Reading side-chain replacements in a minibinder against a bacterial RNase H domain

The target is a bacterial RNase H type-1 domain-containing protein, possibly just one domain of it: MKLKIYSDGGARGNPGPAGIGVAIYDEKNKLIDQVSKYIGETTNNQAEYQAIICGLETCNKLGATEVTCFLDSELVVRQINGDYKVKDPGLAKQFMKVWNLRHKFSKSEFKHIVREKNKVADKLANDAMDKAC

The starting binder is a 65-residue miniprotein: SEEEQLEVIYAMVDEVQRLERRLRRVEESDDADSEAGREEIRRLKREIRQLKEELAYLIDLFMQQ

The two are predicted to dock like this:
């Protein structure tokens, strides 16, 4: 089973109150699952990583064998794909969680998309922060 | 130290990624179906698996700190 993950994480302040949004679609663009979750106070980059980790965990529980992941953070996508090293130890732990999770799939791809194409995940993240704050 | 641990982990991640790129090149080459190509694919897959297992152990140790 191949699924598509759209993830977004953000904080109000950096650091600040943070939320994650995840939208999971099948190959025919049917919404399979979604997550809207307040994650406490953290940085924008921590929230971005926690969002994609949540998406990967959800797809693994659903039995996906292949995933295509869409993020609007070019920096995070490039870090996951090996173009940049994560030097901060806290963020490096998040990168390593992604590294371990991607091995649960026979294929995983991580792609940067423009913010206008990530509106559902963005709304889910903002809804989580609005509800907790 | 955490810095030394991260350097070792990233060196191993780099090596896994290097081997994965080579595997893709061999799999996509004209020689992929040859006897030599199939053996190279099996060797690369075995090497990648062994490195990933070792890396998973080191990552687990780092995460426990």
């Amino acid at each position: 089973m191949k699924l598509k993950i759209y993830s977004d994480g953000g904080a109000r302040g950096n650091p600040g109150p943070a939320g994650i949004g995840v939208a999971i679609y099948d190959e025919k663009n049917k919404l399979i699952d979604q997550v809207s979750k307040y994650i406490g106070e953290t940085t924008n980059n921590q929230a971005e990583y926690q969002a994609i980790i949540c998406g990967l965990e959800t797809c693994n529980k659903l039995g996906a064998t292949e995933v295509t992941c869409f993020l609007d953070s070019e920096l995070v996508v490039r870090q996951i794909n090996g173009d940049y090293k994560v030097k901060d130890p806290g963020l490096a732990k998040q990168f390593m969680k992604v590294w371990n999770l991607r091995h649960k799939f026979s294929k995983s791809e991580f792609k940067h998309i423009v913010r206008e194409k990530n509106k559902v995940a963005d709304k889910l993240a903002n809804d989580a922060m609005d509800k907790a704050c | 130290s955490e810095e030394e641990q991260l350097e070792v982990i990233y060196a191993m991640v780099d090596e896994v990624q290097r081997l994965e790129r080579r595997l893709r090149r061999v799999e996509e080459s004209d020689d992929a179906d040859s006897e030599a190509g199939r053996e190279e694919i099996r060797r690369l897959k075995r090497e990648i698996r062994q490195l990933k297992e070792e890396l998973a152990y080191l990552i687990d140790l780092f995460m426990q700190q």

The site centres on a target helix carrying A92, K93, F95, M96, K97, W99 and H103, next to a loop with K85 and V86. The binder lays two helices across it, the first contributing I9, Y10, V13, D14, V16 and Q17, the second K52, L55, I59, F62 and M63. All structures here are predicted, and every outcome comes from comparing modelled interfaces, with nothing measured. Each variant is built on the best design so far, the incumbent, and judged against it.

The first replacement is Y10L. The binder's Y10 rests against target K85, V86 and F95 and hydrogen-bonds to the V86 backbone. Predicted binding is about the same, so tyrosine stays. Leucine gives up the loop contacts but keeps F95 and adds A92. Elsewhere, binder E2 gains a salt bridge to target K93, while binder K52 loses its hydrogen bond to H103 and M63 leaves K93. These gains and losses may roughly cancel.

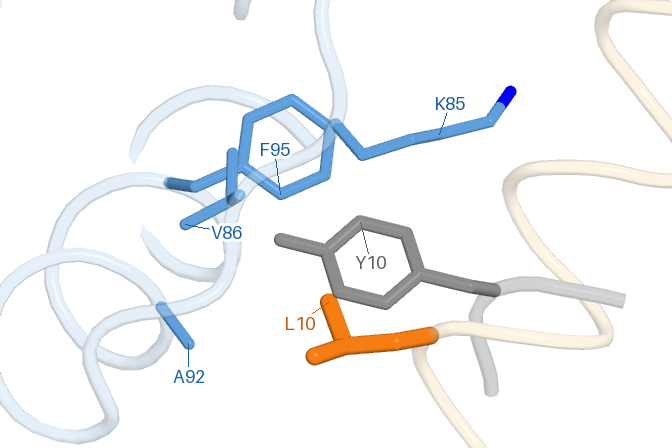
Y10L beside target K85, V86, A92 and F95, with the old side chain in gray, the new one in orange and target residues in blue. Here and below, any dashes link polar atoms that lie close in one sampled model; the description keeps to bonds found in a majority of the models.

Next come R24W and E28D together, at first-helix positions with no steady target contact. The modelled interaction gets stronger, and the pair enters the incumbent. Neither new residue engages the target, although the binder's terminal Q65 gains a backbone hydrogen bond to target K93. Any effect is presumably indirect, and neither replacement can be credited alone.

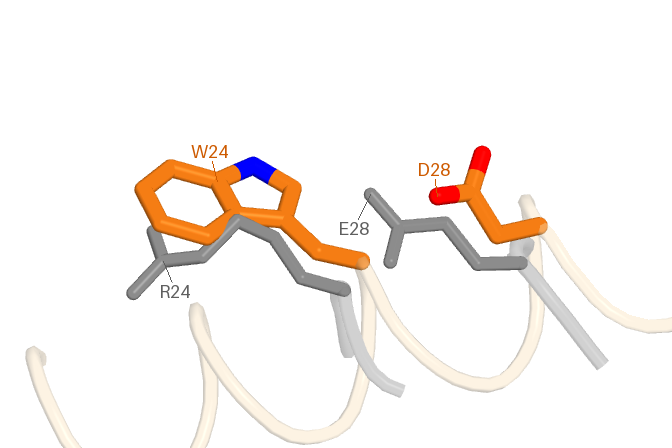
R24W and E28D, with no target residue near enough to be drawn.

L55M changes a second-helix leucine that lies against target W99. It is expected to hurt, and leucine is retained. Methionine touches the same tryptophan, so the contacts don't explain the loss, though the branched, less flexible leucine may fit the ring better.

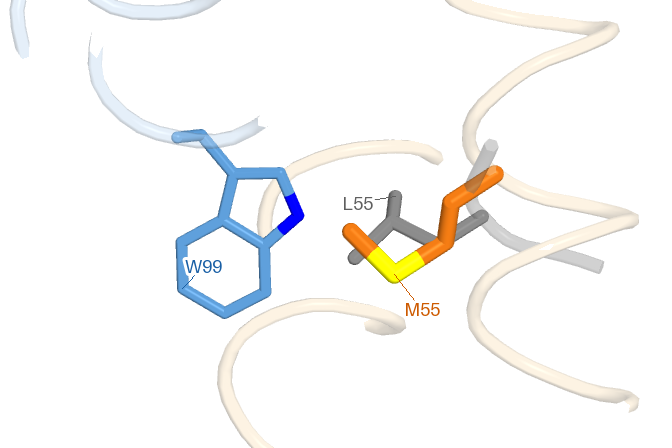
L55M with target W99.

The following variant combines E2R and D14E. Binder E2 touches target P89, and D14 forms a salt bridge with target K85. Predicted binding is much weaker, and both are dropped. The model no longer places the binder with confidence, so there are no new contacts to read. Arginine could be unwelcome near a lysine-rich surface, or the longer glutamate could misalign the salt bridge, but the two effects can't be separated.

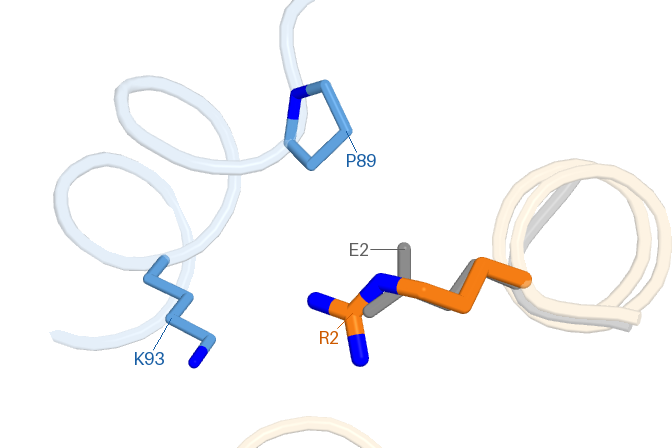
E2R, from the variant that also carries D14E, with target P89 and K93.

In I59M, the original isoleucine sits on the second helix against target M96 and W99. This is predicted to improve binding and is carried forward. Methionine keeps both partners, while binder M63 loses its contact with target K97. A longer, unbranched chain may settle more comfortably between M96 and W99, although the partners alone show no reason for the gain.

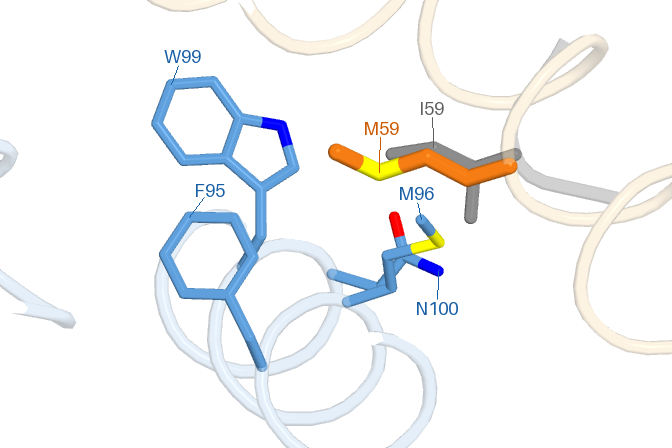
I59M among target F95, M96, W99 and N100.

Across on the first helix, I9F replaces an isoleucine that touches target M96. The modelled interaction gets far weaker, so I9 remains. Phenylalanine reaches F95 as well as M96, and binder M59 picks up target N100, but binder V16 comes off W99. The ring is probably too bulky here and shifts how the helices sit. An added contact need not mean a better fit.

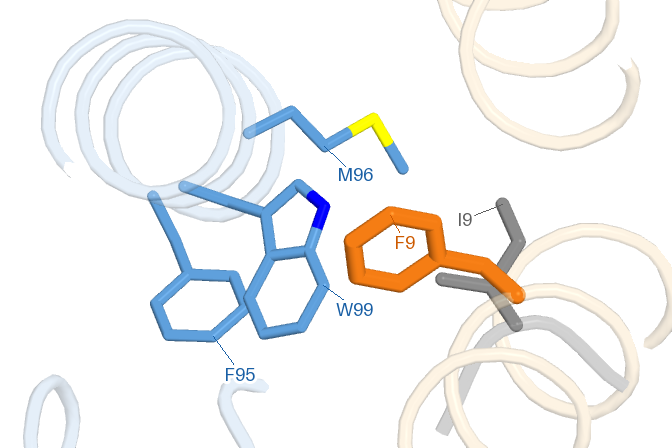
I9F with target F95, M96 and W99.

F62M alters a residue near the end of the second helix that covers target P89, K93 and M96. It is predicted to impair binding severely and is discarded. No reliable bound arrangement emerges. The broad, rigid ring likely anchors this end of the interface in a way that a thin, flexible chain cannot.

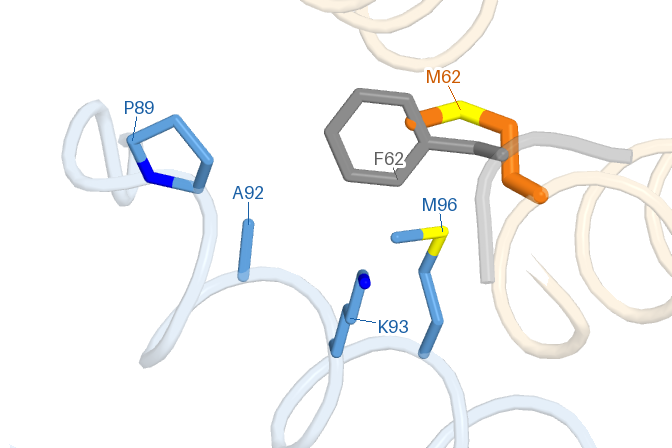
F62M with target P89, A92, K93 and M96.

At the binder's C terminus, Q65I replaces the glutamine involved in the backbone hydrogen bond to target K93. Predicted binding is weaker, and glutamine stays. The bond survives with isoleucine, leaving the loss unexplained by contacts. A hydrophobic side chain may simply be ill suited to an exposed chain end.

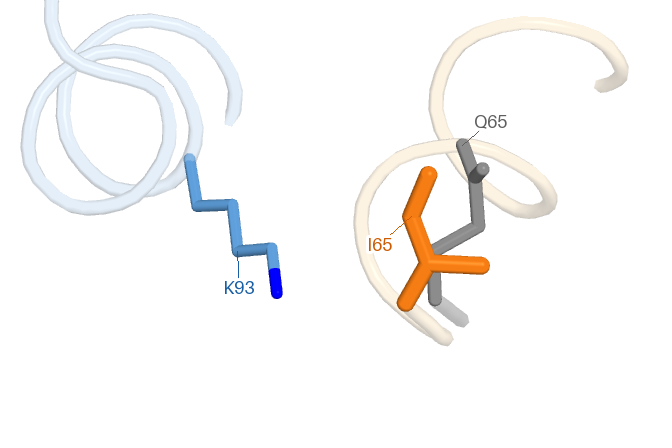
Q65I with target K93.

E2Q takes the charge off the binder glutamate beside target P89. The modelled interaction is essentially unchanged, and the incumbent keeps E2. Glutamine makes the same contact, suggesting that negative charge is dispensable here. That doesn't settle whether arginine or D14E was responsible in the earlier pair.

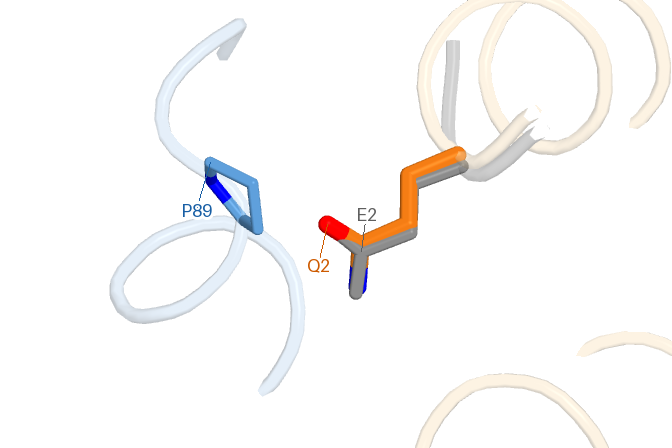
E2Q with target P89.

K52Q changes a second-helix lysine that touches target H103 and hydrogen-bonds to it. The replacement is expected to help, and it joins the incumbent. Glutamine contacts both W99 and H103 and hydrogen-bonds to each. Binder E20 also gains a hydrogen bond to H103, while binder L6 eases away from target A92. An amide can both donate and accept hydrogen bonds, which plausibly suits these neighbouring nitrogen-containing rings better than lysine's donor-only tip.

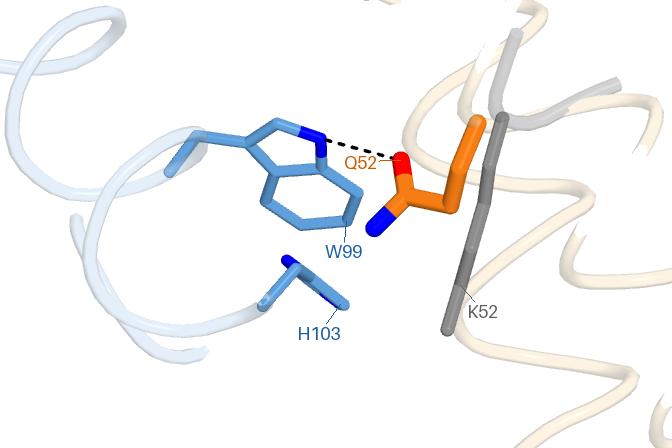
K52Q with target W99 and H103.

Y10R returns to the binder tyrosine that lies against target K85, V86 and F95 and bonds to the V86 backbone. Predicted binding is far weaker, so Y10 is kept. Arginine preserves the hydrogen bond but loses the packing, and binder E2 and F62 both leave target P89. Leucine was tolerated with F95 contact and no such bond, so nonpolar packing seems the more important job. Positive charge near target K85 may add to the cost.

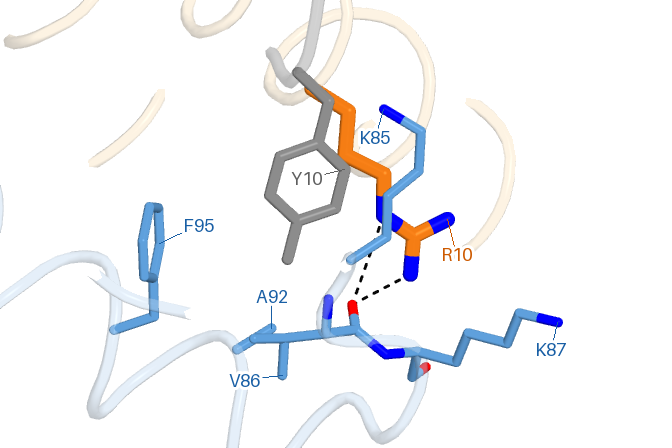
Y10R with target K85, V86, K87, A92 and F95.

Q17T shortens a first-helix residue lying against target W99. It is expected to make little difference and is not adopted. Threonine only grazes the tryptophan, which suggests that this particular contact contributes little.

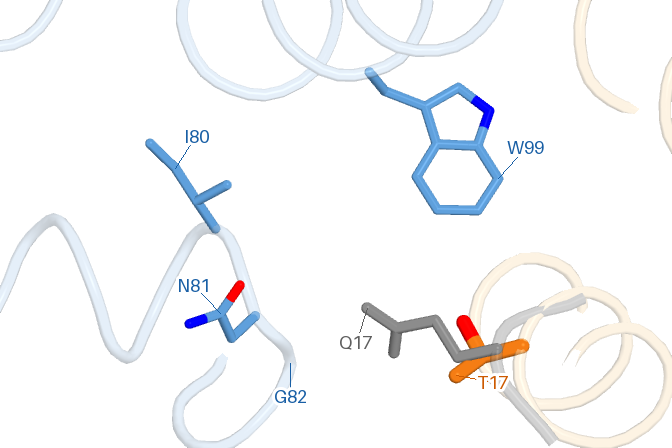
Q17T with target I80, N81, G82 and W99.

Q17E and E20Y then arrive together, changing the binder's Q17 beside target W99 and the glutamate hydrogen-bonded to target H103. Predicted binding holds about level, and the incumbent stands. E17 still touches W99, while Y20 trades the hydrogen bond for packing against H103, and binder Q52 loses its own bond to that histidine. Ring contact may compensate for the lost polar interactions, though E17 could also play a part.

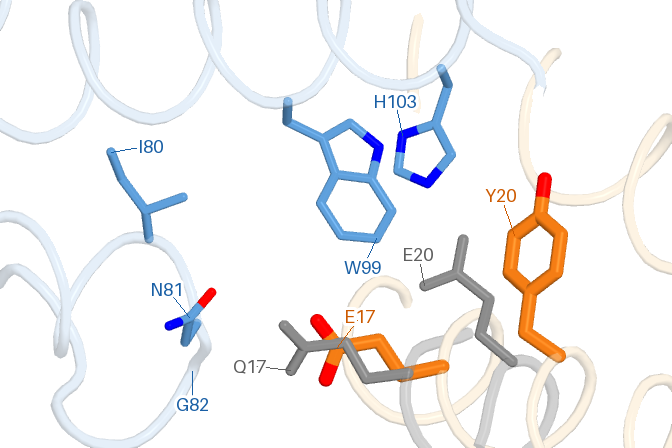
Q17E and E20Y with target I80, N81, G82, W99 and H103.

Another pair is Y10W with Q52F. Binder Y10 engages target K85, V86 and F95, and Q52 hydrogen-bonds to target W99 and H103. Together they are predicted to impair binding, and neither is kept. Tryptophan retains the tyrosine's interactions and adds A92, whereas phenylalanine touches both target rings without hydrogen-bonding to them. Those missing bonds are a plausible cause, but crowding by the tryptophan can't be excluded.

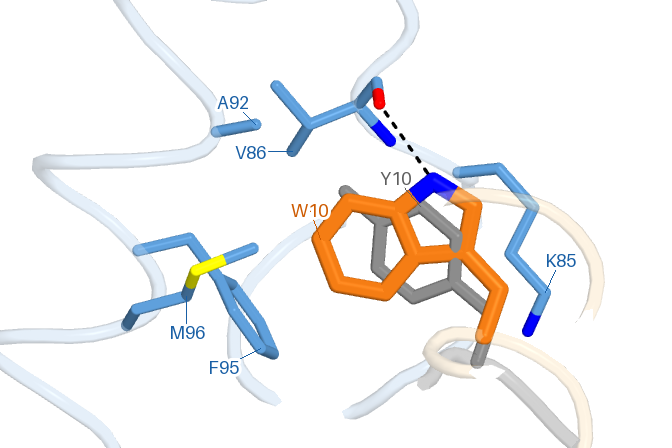
Y10W, from the variant that also carries Q52F, with target K85, V86, A92, F95 and M96.

E20V, on its own, replaces the binder glutamate bonded to target H103. The modelled interaction gets weaker, so E20 stays. Valine makes no lasting target contact. Given that tyrosine was tolerated alongside Q17E, the position probably needs a side chain long enough to reach the histidine. Valine's lower helix propensity may also matter.

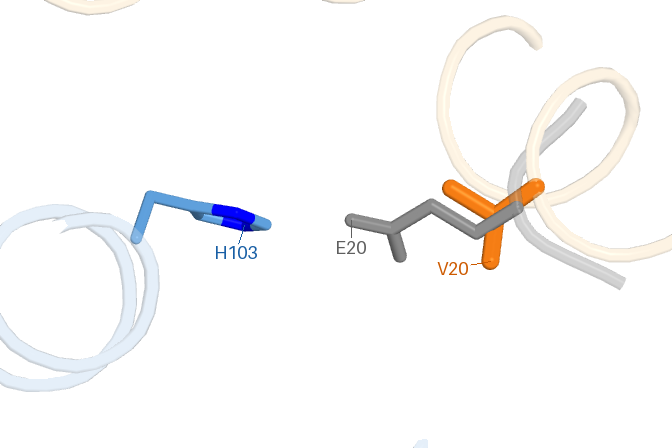
E20V with target H103.

L6V trims a first-helix leucine that only brushes target V86, K87, A92 and M96. It is expected to hurt a great deal, and leucine is retained. Valine contacts just A92. So large a loss is hard to explain from such light contacts, but leucine may loosely fill a hollow or support the helix better than a beta-branched residue.

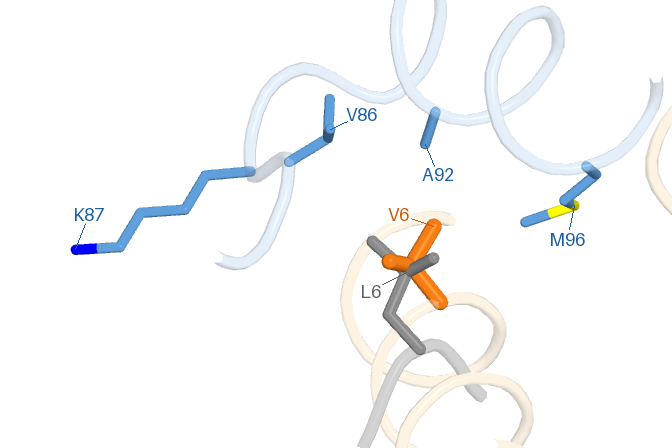
L6V with target V86, K87, A92 and M96.

L58P puts proline into the second helix, in place of a leucine with no steady target contact. Predicted binding is stronger, and the replacement is kept. Proline doesn't engage the target either, but binder Q17 gains a hydrogen bond to the backbone of target I80, and binder F62 adds A92. A small bend might reseat the binder. Proline usually destabilizes helices, so this is a poor basis for a general rule.

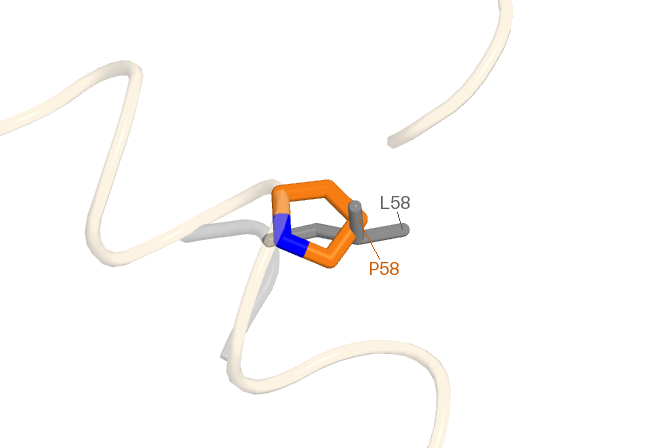
L58P, with no target residue within drawing range.

That variant is the best overall, carrying R24W, E28D, K52Q, L58P and I59M. Its interface is confidently modelled, and its predicted binding is far stronger than the starting design's. Its sequence is: SEEEQLEVIYAMVDEVQRLERRLWRVEDSDDADSEAGREEIRRLKREIRQLQEELAYPMDLFMQQ

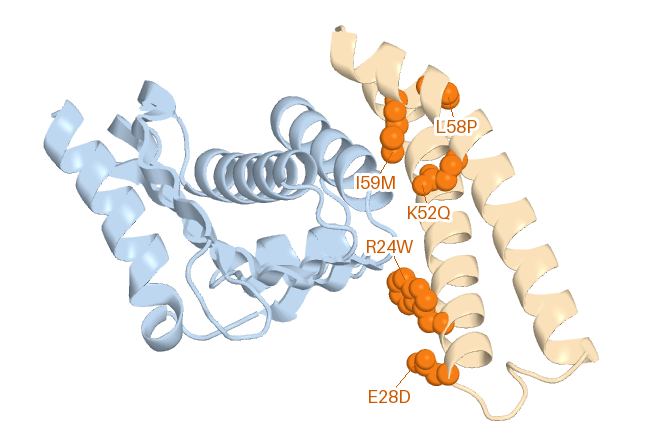
The whole final complex, with the target in pale blue, the binder in pale orange and side chains that differ from the start as orange spheres.

For this target, the predictions favor closely fitted hydrophobic side chains over F95, M96 and W99. On the binder, that means isoleucine at 9, leucine at 55, methionine at 59 and phenylalanine at 62, with leucine at 6 alongside. V13, V16 and M63 also cover this patch but were never varied. Position 10 needs nonpolar contact with F95, from tyrosine or leucine. Around target W99 and H103, the predictions favor a hydrogen-bonding amide at binder position 52 and a side chain at 20 that reaches the histidine. Binder D14 keeps its salt bridge to target K85, though it was never tested alone, and positions 2 and 17 tolerate modest polar changes.

The predictions disfavor extra bulk at 9, arginine at 10, valine at 6 or 20, methionine at 55 or 62, isoleucine at 65, and the pairs E2R with D14E and Y10W with Q52F. The computed gains from R24W with E28D and from L58P arise away from the contact surface, so they say less about what the target itself wants.